A tryptophan on a helix, with a tyrosine and two arginines nearby, marked the binding site on the target, a bacterial DUF4911 domain-containing protein. The binder was an antibody Fv. All structures and binding effects here were computed, not measured.

Target: MPINETKIYHIKVIRNDISYLRWTIESYDGMAVVSTLDPKAALLEIKVAAGCENIFINLIRSLIQHEHIQIDLGCNIL

Starting Fv: VH: QVQLQQPGTDLVKPGASVKLSCKASGYTYSSYFAHWVKQRPGQGLEWIGNIFTGNLKVNQNEKFKNKATLTVDKSSSTAYMHLSSLTSEDSAVYYCAIFYRSEIYWGQGTTLTVSS VL: DIVMTQSQKFMSTSVGDRVSVTCKASQNIDDYLAWYQQKPGQSPKALIYSADDRESGVPDRFTGSGSGTDFTLTISDVQSEDLTEYFCEQFYRMPLTFGGGTKLEIK

Folding the sequences together gives this model.
């Protein structure tokens, strides 16, 4: 995989977690941009800046493991 | 149960500064957003800003950028709001609130009176 | 800033009635809207999250509906303790903004 390429993740979450996840991810300046593709289906697109993949993946793991937030990454997996 | 403890009242003179506190307890969250909200009698609620305890990022309403400074002491689970150059327009009830996922918890508010 | 408008400042109702409190956003906010109840001398209490999802412990008589710009809080079978103030809040984008409030009063 190209090291310097923006990485795109599609995730599905619980509808009530969309805003918390968007605000949490975007609190890390320069790491990622979150777009809501479908608010009813709670489908998000996350564009992660080059060099920020490890930070992003660690954040997602923490949200799942320590906060027990349901995050479905599909085929784009950790 | 999550509890947010705020002092009930504070009386200050015009031109002074005050530091309002909001101590959180009864939670297991690793990170959350702490919000501050102003309520004047007969005039709805105004969002002052928030701070994310995960990385201390502050988001603030532009209206309050020269009035309020938000901080958190993570070791004591206490959020603070410093209000400067107080005037009678700053007399209000100030609430802190925790937003965590879909859960919203409010403190009981501090009634600030600015009086000469 | 997104302006949240509650056009009805006061509404008269009776115990046992159905009443609807409205809230209009100045732009699309999807369903990122909360409803709060505030009794005199008390802090706000969250009733509805995401426009229609009742918070834990909130009676079934409170129902939220709407999306986009037009939102409604409906109280069926109004109880005496419901005769207080209600306001909406958008959390679509910063700054977070609140409606001006609607006070329910006895008819």
């Amino acid at each position: 995989m190209p090291i310097n390429e923006t990485k795109i993740y599609h995730i599905k979450v619980i509808r009530n977690d969309i805003s918390y996840l968007r605000w949490t991810i975007e609190s890390y300046d320069g790491m990622a941009v979150v777009s809501t593709l479908d608010p009813k289906a709670a489908l998000l697109e996350i564009k992660v800046a080059a060099g920020c993949e490890n930070i992003f993946i660690n954040l997602i793991r923490s949200l799942i493991q320590h906060e027990h937030i349901q995050i479905d990454l599909g085929c784009n997996i950790l | 149960q999550v509890q947010l403890q705020q002092p009930g009242t504070d009386l200050v003179k015009p031109g002074a500064s005050v530091k309002l506190s909001c101590k959180a307890s009864g939670y297991t969250y690793s990170s959350y957003f702490a919000h501050w909200v102003k309520q004047r009698p007969g005039q709805g609620l105004e969002w002052i800003g928030n701070i994310f305890t995960g990385n201390l990022k502050v988001n603030q309403n532009e209206k309050f950028k020269n009035k309020a400074t938000l901080t958190v002491d993570k070791s004591s689970s206490t959020a603070y709001m410093h209000l400067s150059s107080l005037t009678s327009e700053d007399s209000a009830v100030y609430y802190c609130a925790i937003f965590y996922r879909s859960e919203i918890y409010w403190g009981q508010g501090t009634t600030l009176t600015v009086s000469s | 800033d997104i302006v949240m408008t509650q056009s009805q400042k006061f509404m008269s109702t009776s115990v046992g009635d159905r009443v609807s409190v409205t809230c209009k956003a100045s732009q699309n906010i999807d369903d990122y809207l909360a409803w709060y109840q505030q009794k005199p001398g008390q802090s706000p209490k969250a009733l509805i999250y995401s426009a229609d999802d009742r918070e834990s412990g909130v009676p079934d008589r409170f129902t939220g509906s709407g999306s986009g710009t037009d939102f409604t809080l409906t109280i069926s079978d109004v109880q005496s303790e419901d005769l207080t103030e209600y306001f909406c809040e958008q959390f679509y984008r910063m700054p977070l903004t609140f409606g001006g409030g609607t006070k329910l009063e006895i008819k």

Binder residues carry H: (heavy) or L: (light) and are numbered sequentially along each chain; target residues have no prefix. Each candidate was made from the best design so far, the parent.

## Candidate 1

Carrying H:F33->H, H:Y100->K and L:F91->L, the binder was predicted to bind far worse than the parent. No reliable pose emerged. In the parent, H:F33 lay against Y20, W23 and T24, H:Y100 met Y20 and E67, and L:F91 touched S19, so losing aromatic cover over this helix may have hurt.

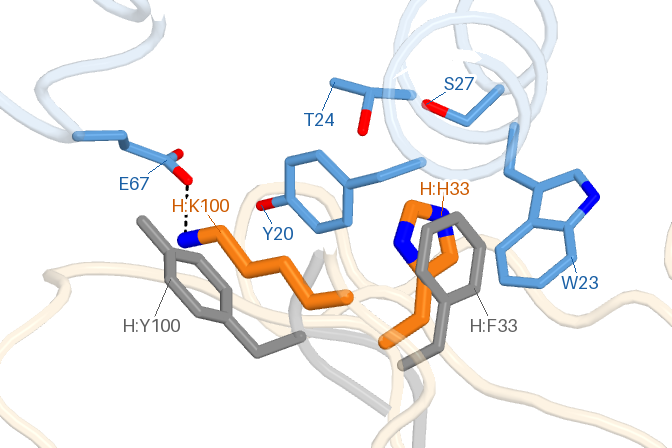
H:F33->H and H:Y100->K near Y20, W23 and E67, with old side chains gray, new ones orange and target residues blue. The close-ups each come from a single predicted structure, whose polar contacts are dashed; the description keeps to bonds found in a majority of the models.

## Candidate 2

With H:Y100->H, L:Y32->E and L:R93->K, the modelled interaction was stronger than the parent's. In CDR-L1, L:E32 traded packing on I18 for a salt bridge with R22, a plausible but unisolated source of the gain. H:H100 stayed against Y20 without the E67 hydrogen bond, and L:K93 grazed W23. This became the parent.

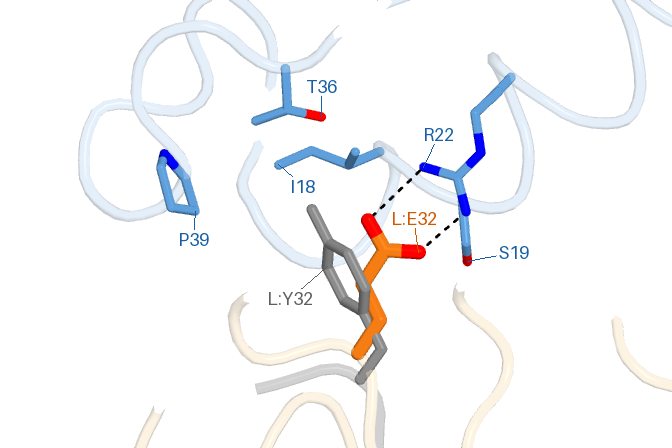
L:Y32->E near I18, S19 and R22.

## Candidate 3

Together, H:K57->H, L:F91->Y and L:K93->Q strongly disfavored predicted binding. H:H57 gave up a salt bridge with D29, and L:Q93 lost a marginal contact. In CDR-L3, L:Y91 lay against S19 and W23, where its added hydroxyl may have fitted poorly.

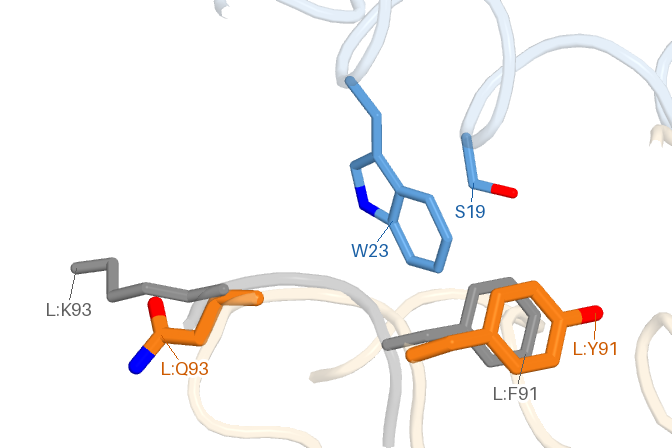
L:F91->Y and L:K93->Q near S19 and W23.

## Candidate 4

Carrying H:N55->T, H:R101->K and L:D52->E, the binder was expected to bind worse than the parent. Charges were conserved, yet H:K101 lost the D17 salt bridge and L:E52 the one to R15. H:T55 still bonded to the S27 backbone. Side-chain geometry seemed to matter beyond charge alone.

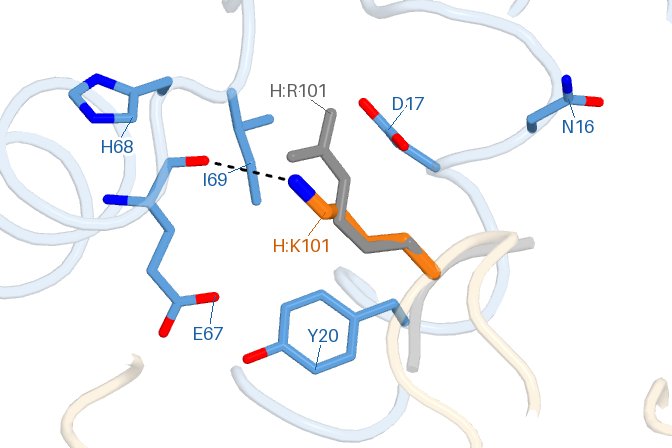
H:R101->K near D17, Y20 and I69.

## Candidate 5

With H:R101->I, H:S102->R and L:Y92->D, the computed interaction was much weaker than the parent's. The D17 salt bridge shifted along CDR-H3 to H:R102, and R22 paired with L:D92 instead of L:E32. The relocated pairs were apparently poor substitutes.

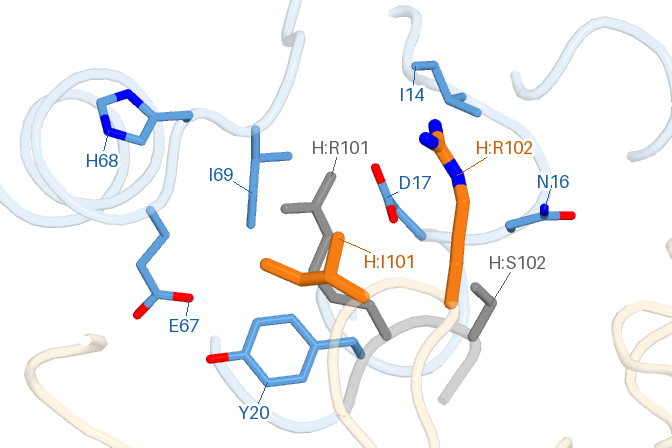
H:R101->I and H:S102->R near N16, D17 and Y20.

## Candidate 6

The edits H:F52->N, H:S102->H and L:D53->H weighed heavily against predicted binding. In CDR-H2, H:N52 lost the ring's packing on T24, while L:H53 dropped the hydrogen bond to N16. Either loss could have contributed. H:H102 touched N16 as serine had.

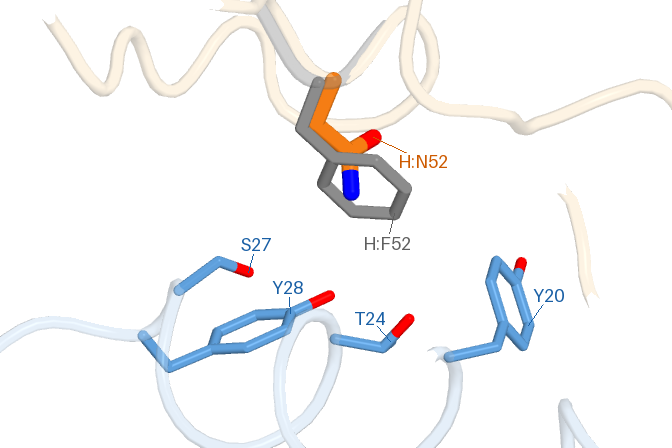
H:F52->N near T24, S27 and Y28.

## Candidate 7

Carrying H:N55->M, L:D30->E and L:F91->L, the binder bound far worse than the parent in the model. H:M55 kept Y28 contact but lacked the amide that had hydrogen-bonded to S27, a likely cost. L:E30 reached T36 as well as P39, and L:L91 packed against W23 instead of S19.

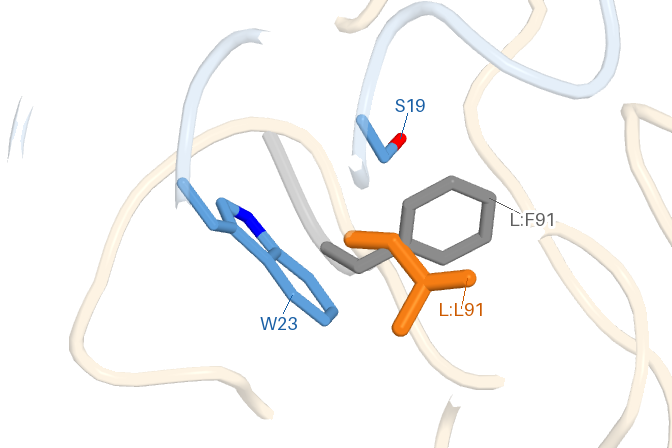
L:F91->L near S19 and W23.

## Candidate 8

With H:N55->E, L:D31->E and L:S50->E, the predicted interaction was far weaker than the parent's. L:E31 preserved the R15 salt bridge, but H:E55 lost its hydrogen bonds to S27, and L:E50 those to R15 and N16. Glutamate was probably a poor replacement for these compact hydrogen-bond donors.

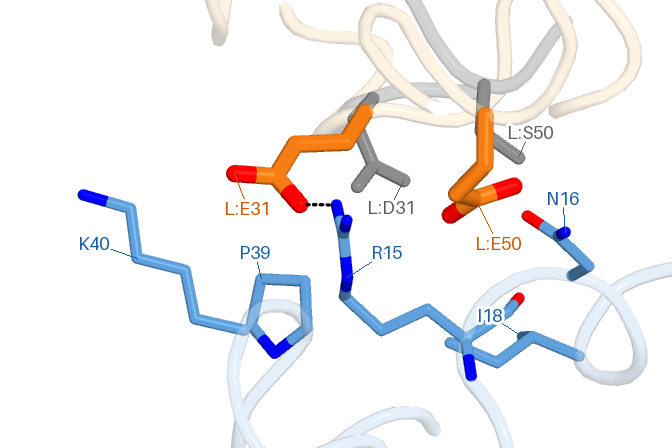
L:S50->E and L:D31->E near R15, N16 and K40.

## Candidate 9

Together, H:S31->L, H:K57->H and L:D53->S had a neutral influence on computed binding, and the parent stayed. H:H57 exchanged the D29 salt bridge for a bond to the S27 backbone. H:L31 packed against E67 and bonded to Y20 through its backbone, possibly compensating, while L:S53 preserved the N16 hydrogen bond.

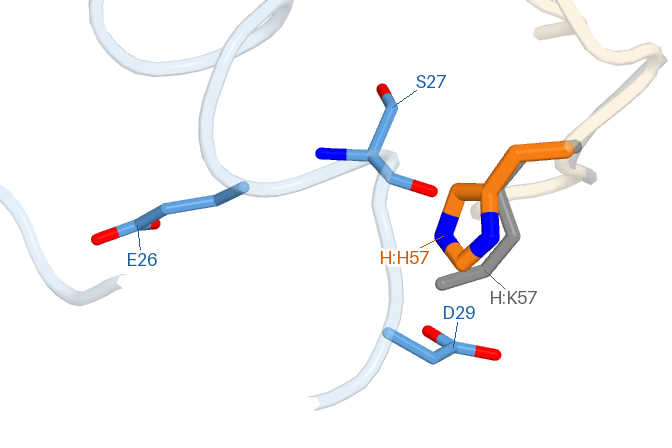
H:K57->H near S27 and D29.

## Candidate 10

Carrying L:D31->R, L:Y49->R and L:M94->S, the binder was predicted to bind less well than the parent. L:R31 put a positive charge beside R15, presumably turning a salt bridge into repulsion. Framework residue L:R49 scarcely reached N16, and the short L:S94 lost most of methionine's contact with W23.

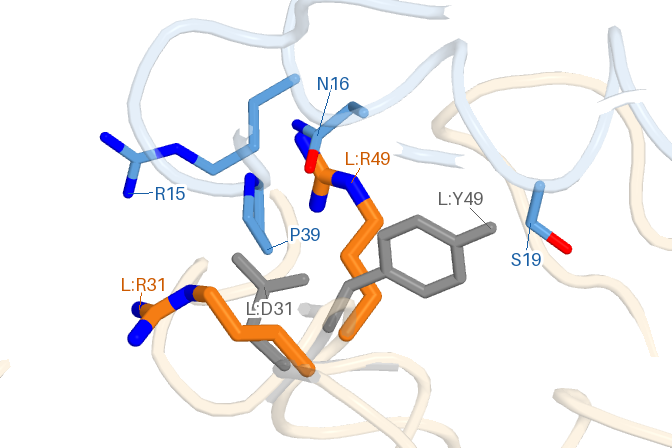
L:D31->R and L:Y49->R near R15, N16 and S19.

## Candidate 11

With H:N55->F, L:E32->R and L:D53->L, the modelled interaction was much weaker than the parent's. No trustworthy pose was available to explain it. The edits removed polar partners of S27, R22 and N16, and L:R32 may have repelled R22.

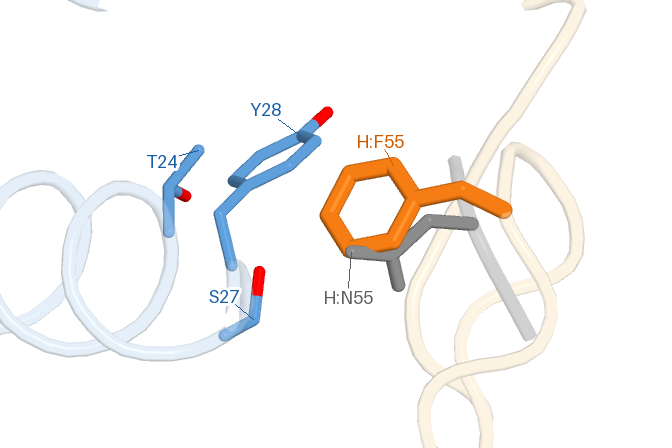
H:N55->F, laid onto the parent's pose, near T24, S27 and Y28.

## Candidate 12

The edits L:D30->N, L:Y49->F and L:D52->N left predicted binding about level and were not kept. L:N30 still touched P39, and L:F49 stayed against N16 without the S19 hydrogen bond. L:N52 replaced the R15 salt bridge with a hydrogen bond, suggesting that a neutral partner could serve there.

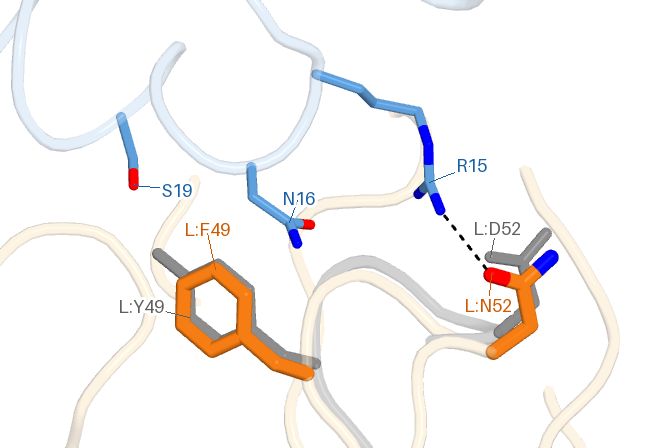
L:Y49->F and L:D52->N near R15, N16 and S19.

## Candidate 13

Carrying H:F99->Q, L:F91->L and L:Y92->K, the binder was expected to bind better than the parent. H:Q99 packed against W23, whereas phenylalanine had made no stable contact, and L:L91 moved its packing from S19 to W23. L:K92 kept its backbone bond to R22 despite their like charges. Fuller enclosure of the indole may explain the gain, although L:F91->L had also appeared in the much poorer candidate 7 and could not take the credit alone. This became the parent.

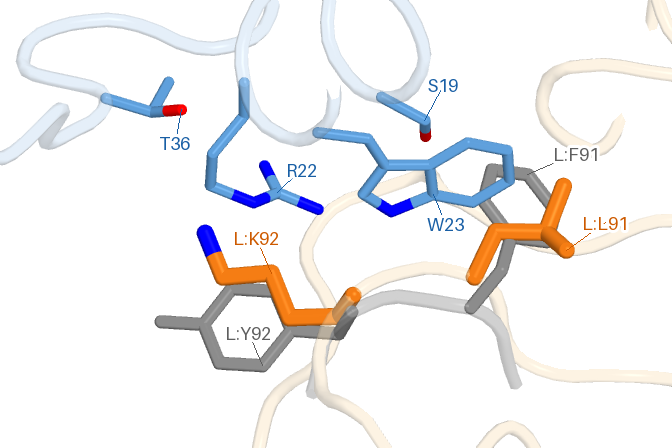
L:F91->L and L:Y92->K near S19, R22 and W23.

## Candidate 14

With H:S30->A, H:Y32->F and L:D53->E, the computed interaction roughly matched that of the parent, which was retained. H:A30 lost the E67 hydrogen bond, and H:F32 remained peripheral to Y20. L:E53 swapped its N16 hydrogen bond for an R15 salt bridge, perhaps offsetting the losses.

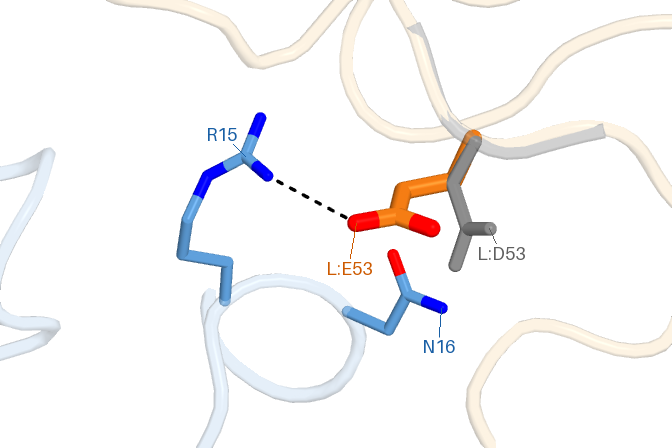
L:D53->E near R15 and N16.

## Candidate 15

Together, H:F52->Q, H:K57->G and H:R101->G disfavored predicted binding. H:Q52 lost the packing on T24 and Y28. The glycines removed the salt bridges to D29 and D17, along with arginine's packing on Y20 and I69. The cost may have been shared among them.

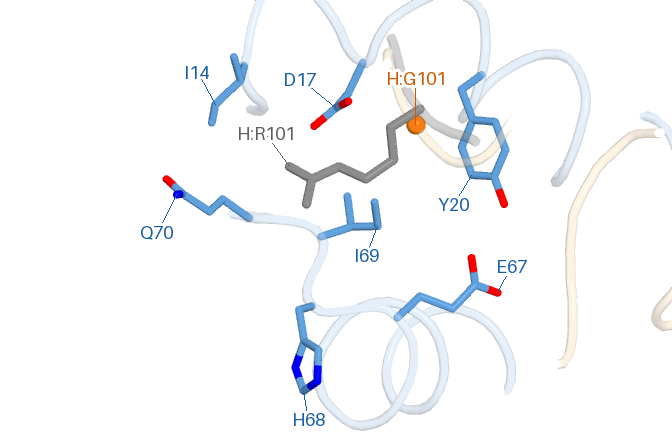
H:R101->G near D17, Y20 and I69.

## Candidate 16

Carrying H:Y32->M, H:H35->M and H:K57->N, the binder was predicted to bind like the parent, which stayed. H:M32 only brushed Y20, as before, and H:M35 lost contact with W23. H:N57 bonded to the S27 backbone instead of pairing with D29, again suggesting that this salt bridge was replaceable.

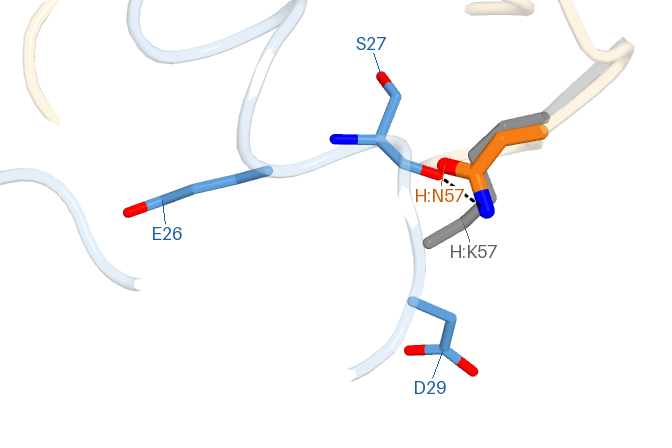
H:K57->N near S27 and D29.

## What the predictions favored

Candidate 13 was the best design, with predicted binding far better than the start. It carried H:Y100->H, L:Y32->E and L:R93->K from candidate 2, plus H:F99->Q, L:F91->L and L:Y92->K.

Final Fv: VH: QVQLQQPGTDLVKPGASVKLSCKASGYTYSSYFAHWVKQRPGQGLEWIGNIFTGNLKVNQNEKFKNKATLTVDKSSSTAYMHLSSLTSEDSAVYYCAIQHRSEIYWGQGTTLTVSS VL: DIVMTQSQKFMSTSVGDRVSVTCKASQNIDDELAWYQQKPGQSPKALIYSADDRESGVPDRFTGSGSGTDFTLTISDVQSEDLTEYFCEQLKKMPLTFGGGTKLEIK

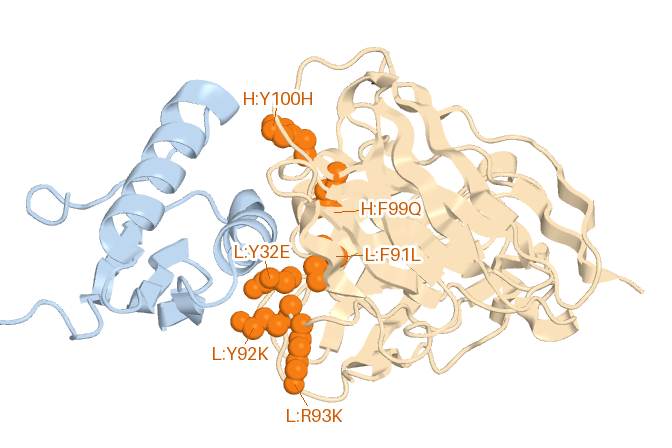
The final complex, with the target pale blue, the binder pale orange and side chains that differ from the start as orange spheres.

Edits always came in groups, so preferences at single positions remained inferences. The predictions favored mostly nonpolar packing around W23, from H:F33, L:L91, L:M94 and L:L96 together with H:Q99, and an aromatic H:F52 against T24 and Y28. Around that core, they favored acids at L:E32 for R22 and L:D31 for R15, and arginine at H:R101 to pair with D17 while lying on Y20. Compact hydrogen-bonding residues suited S27 (H:N55) and N16 (L:S50).

Some polar replacements were tolerated at H:K57, L:D52 and L:D53. The predictions argued against reversing the CDR-L1 acids, replacing H:R101 or H:N55, enlarging L:S50, and removing the phenyl rings of H:F33 and H:F52.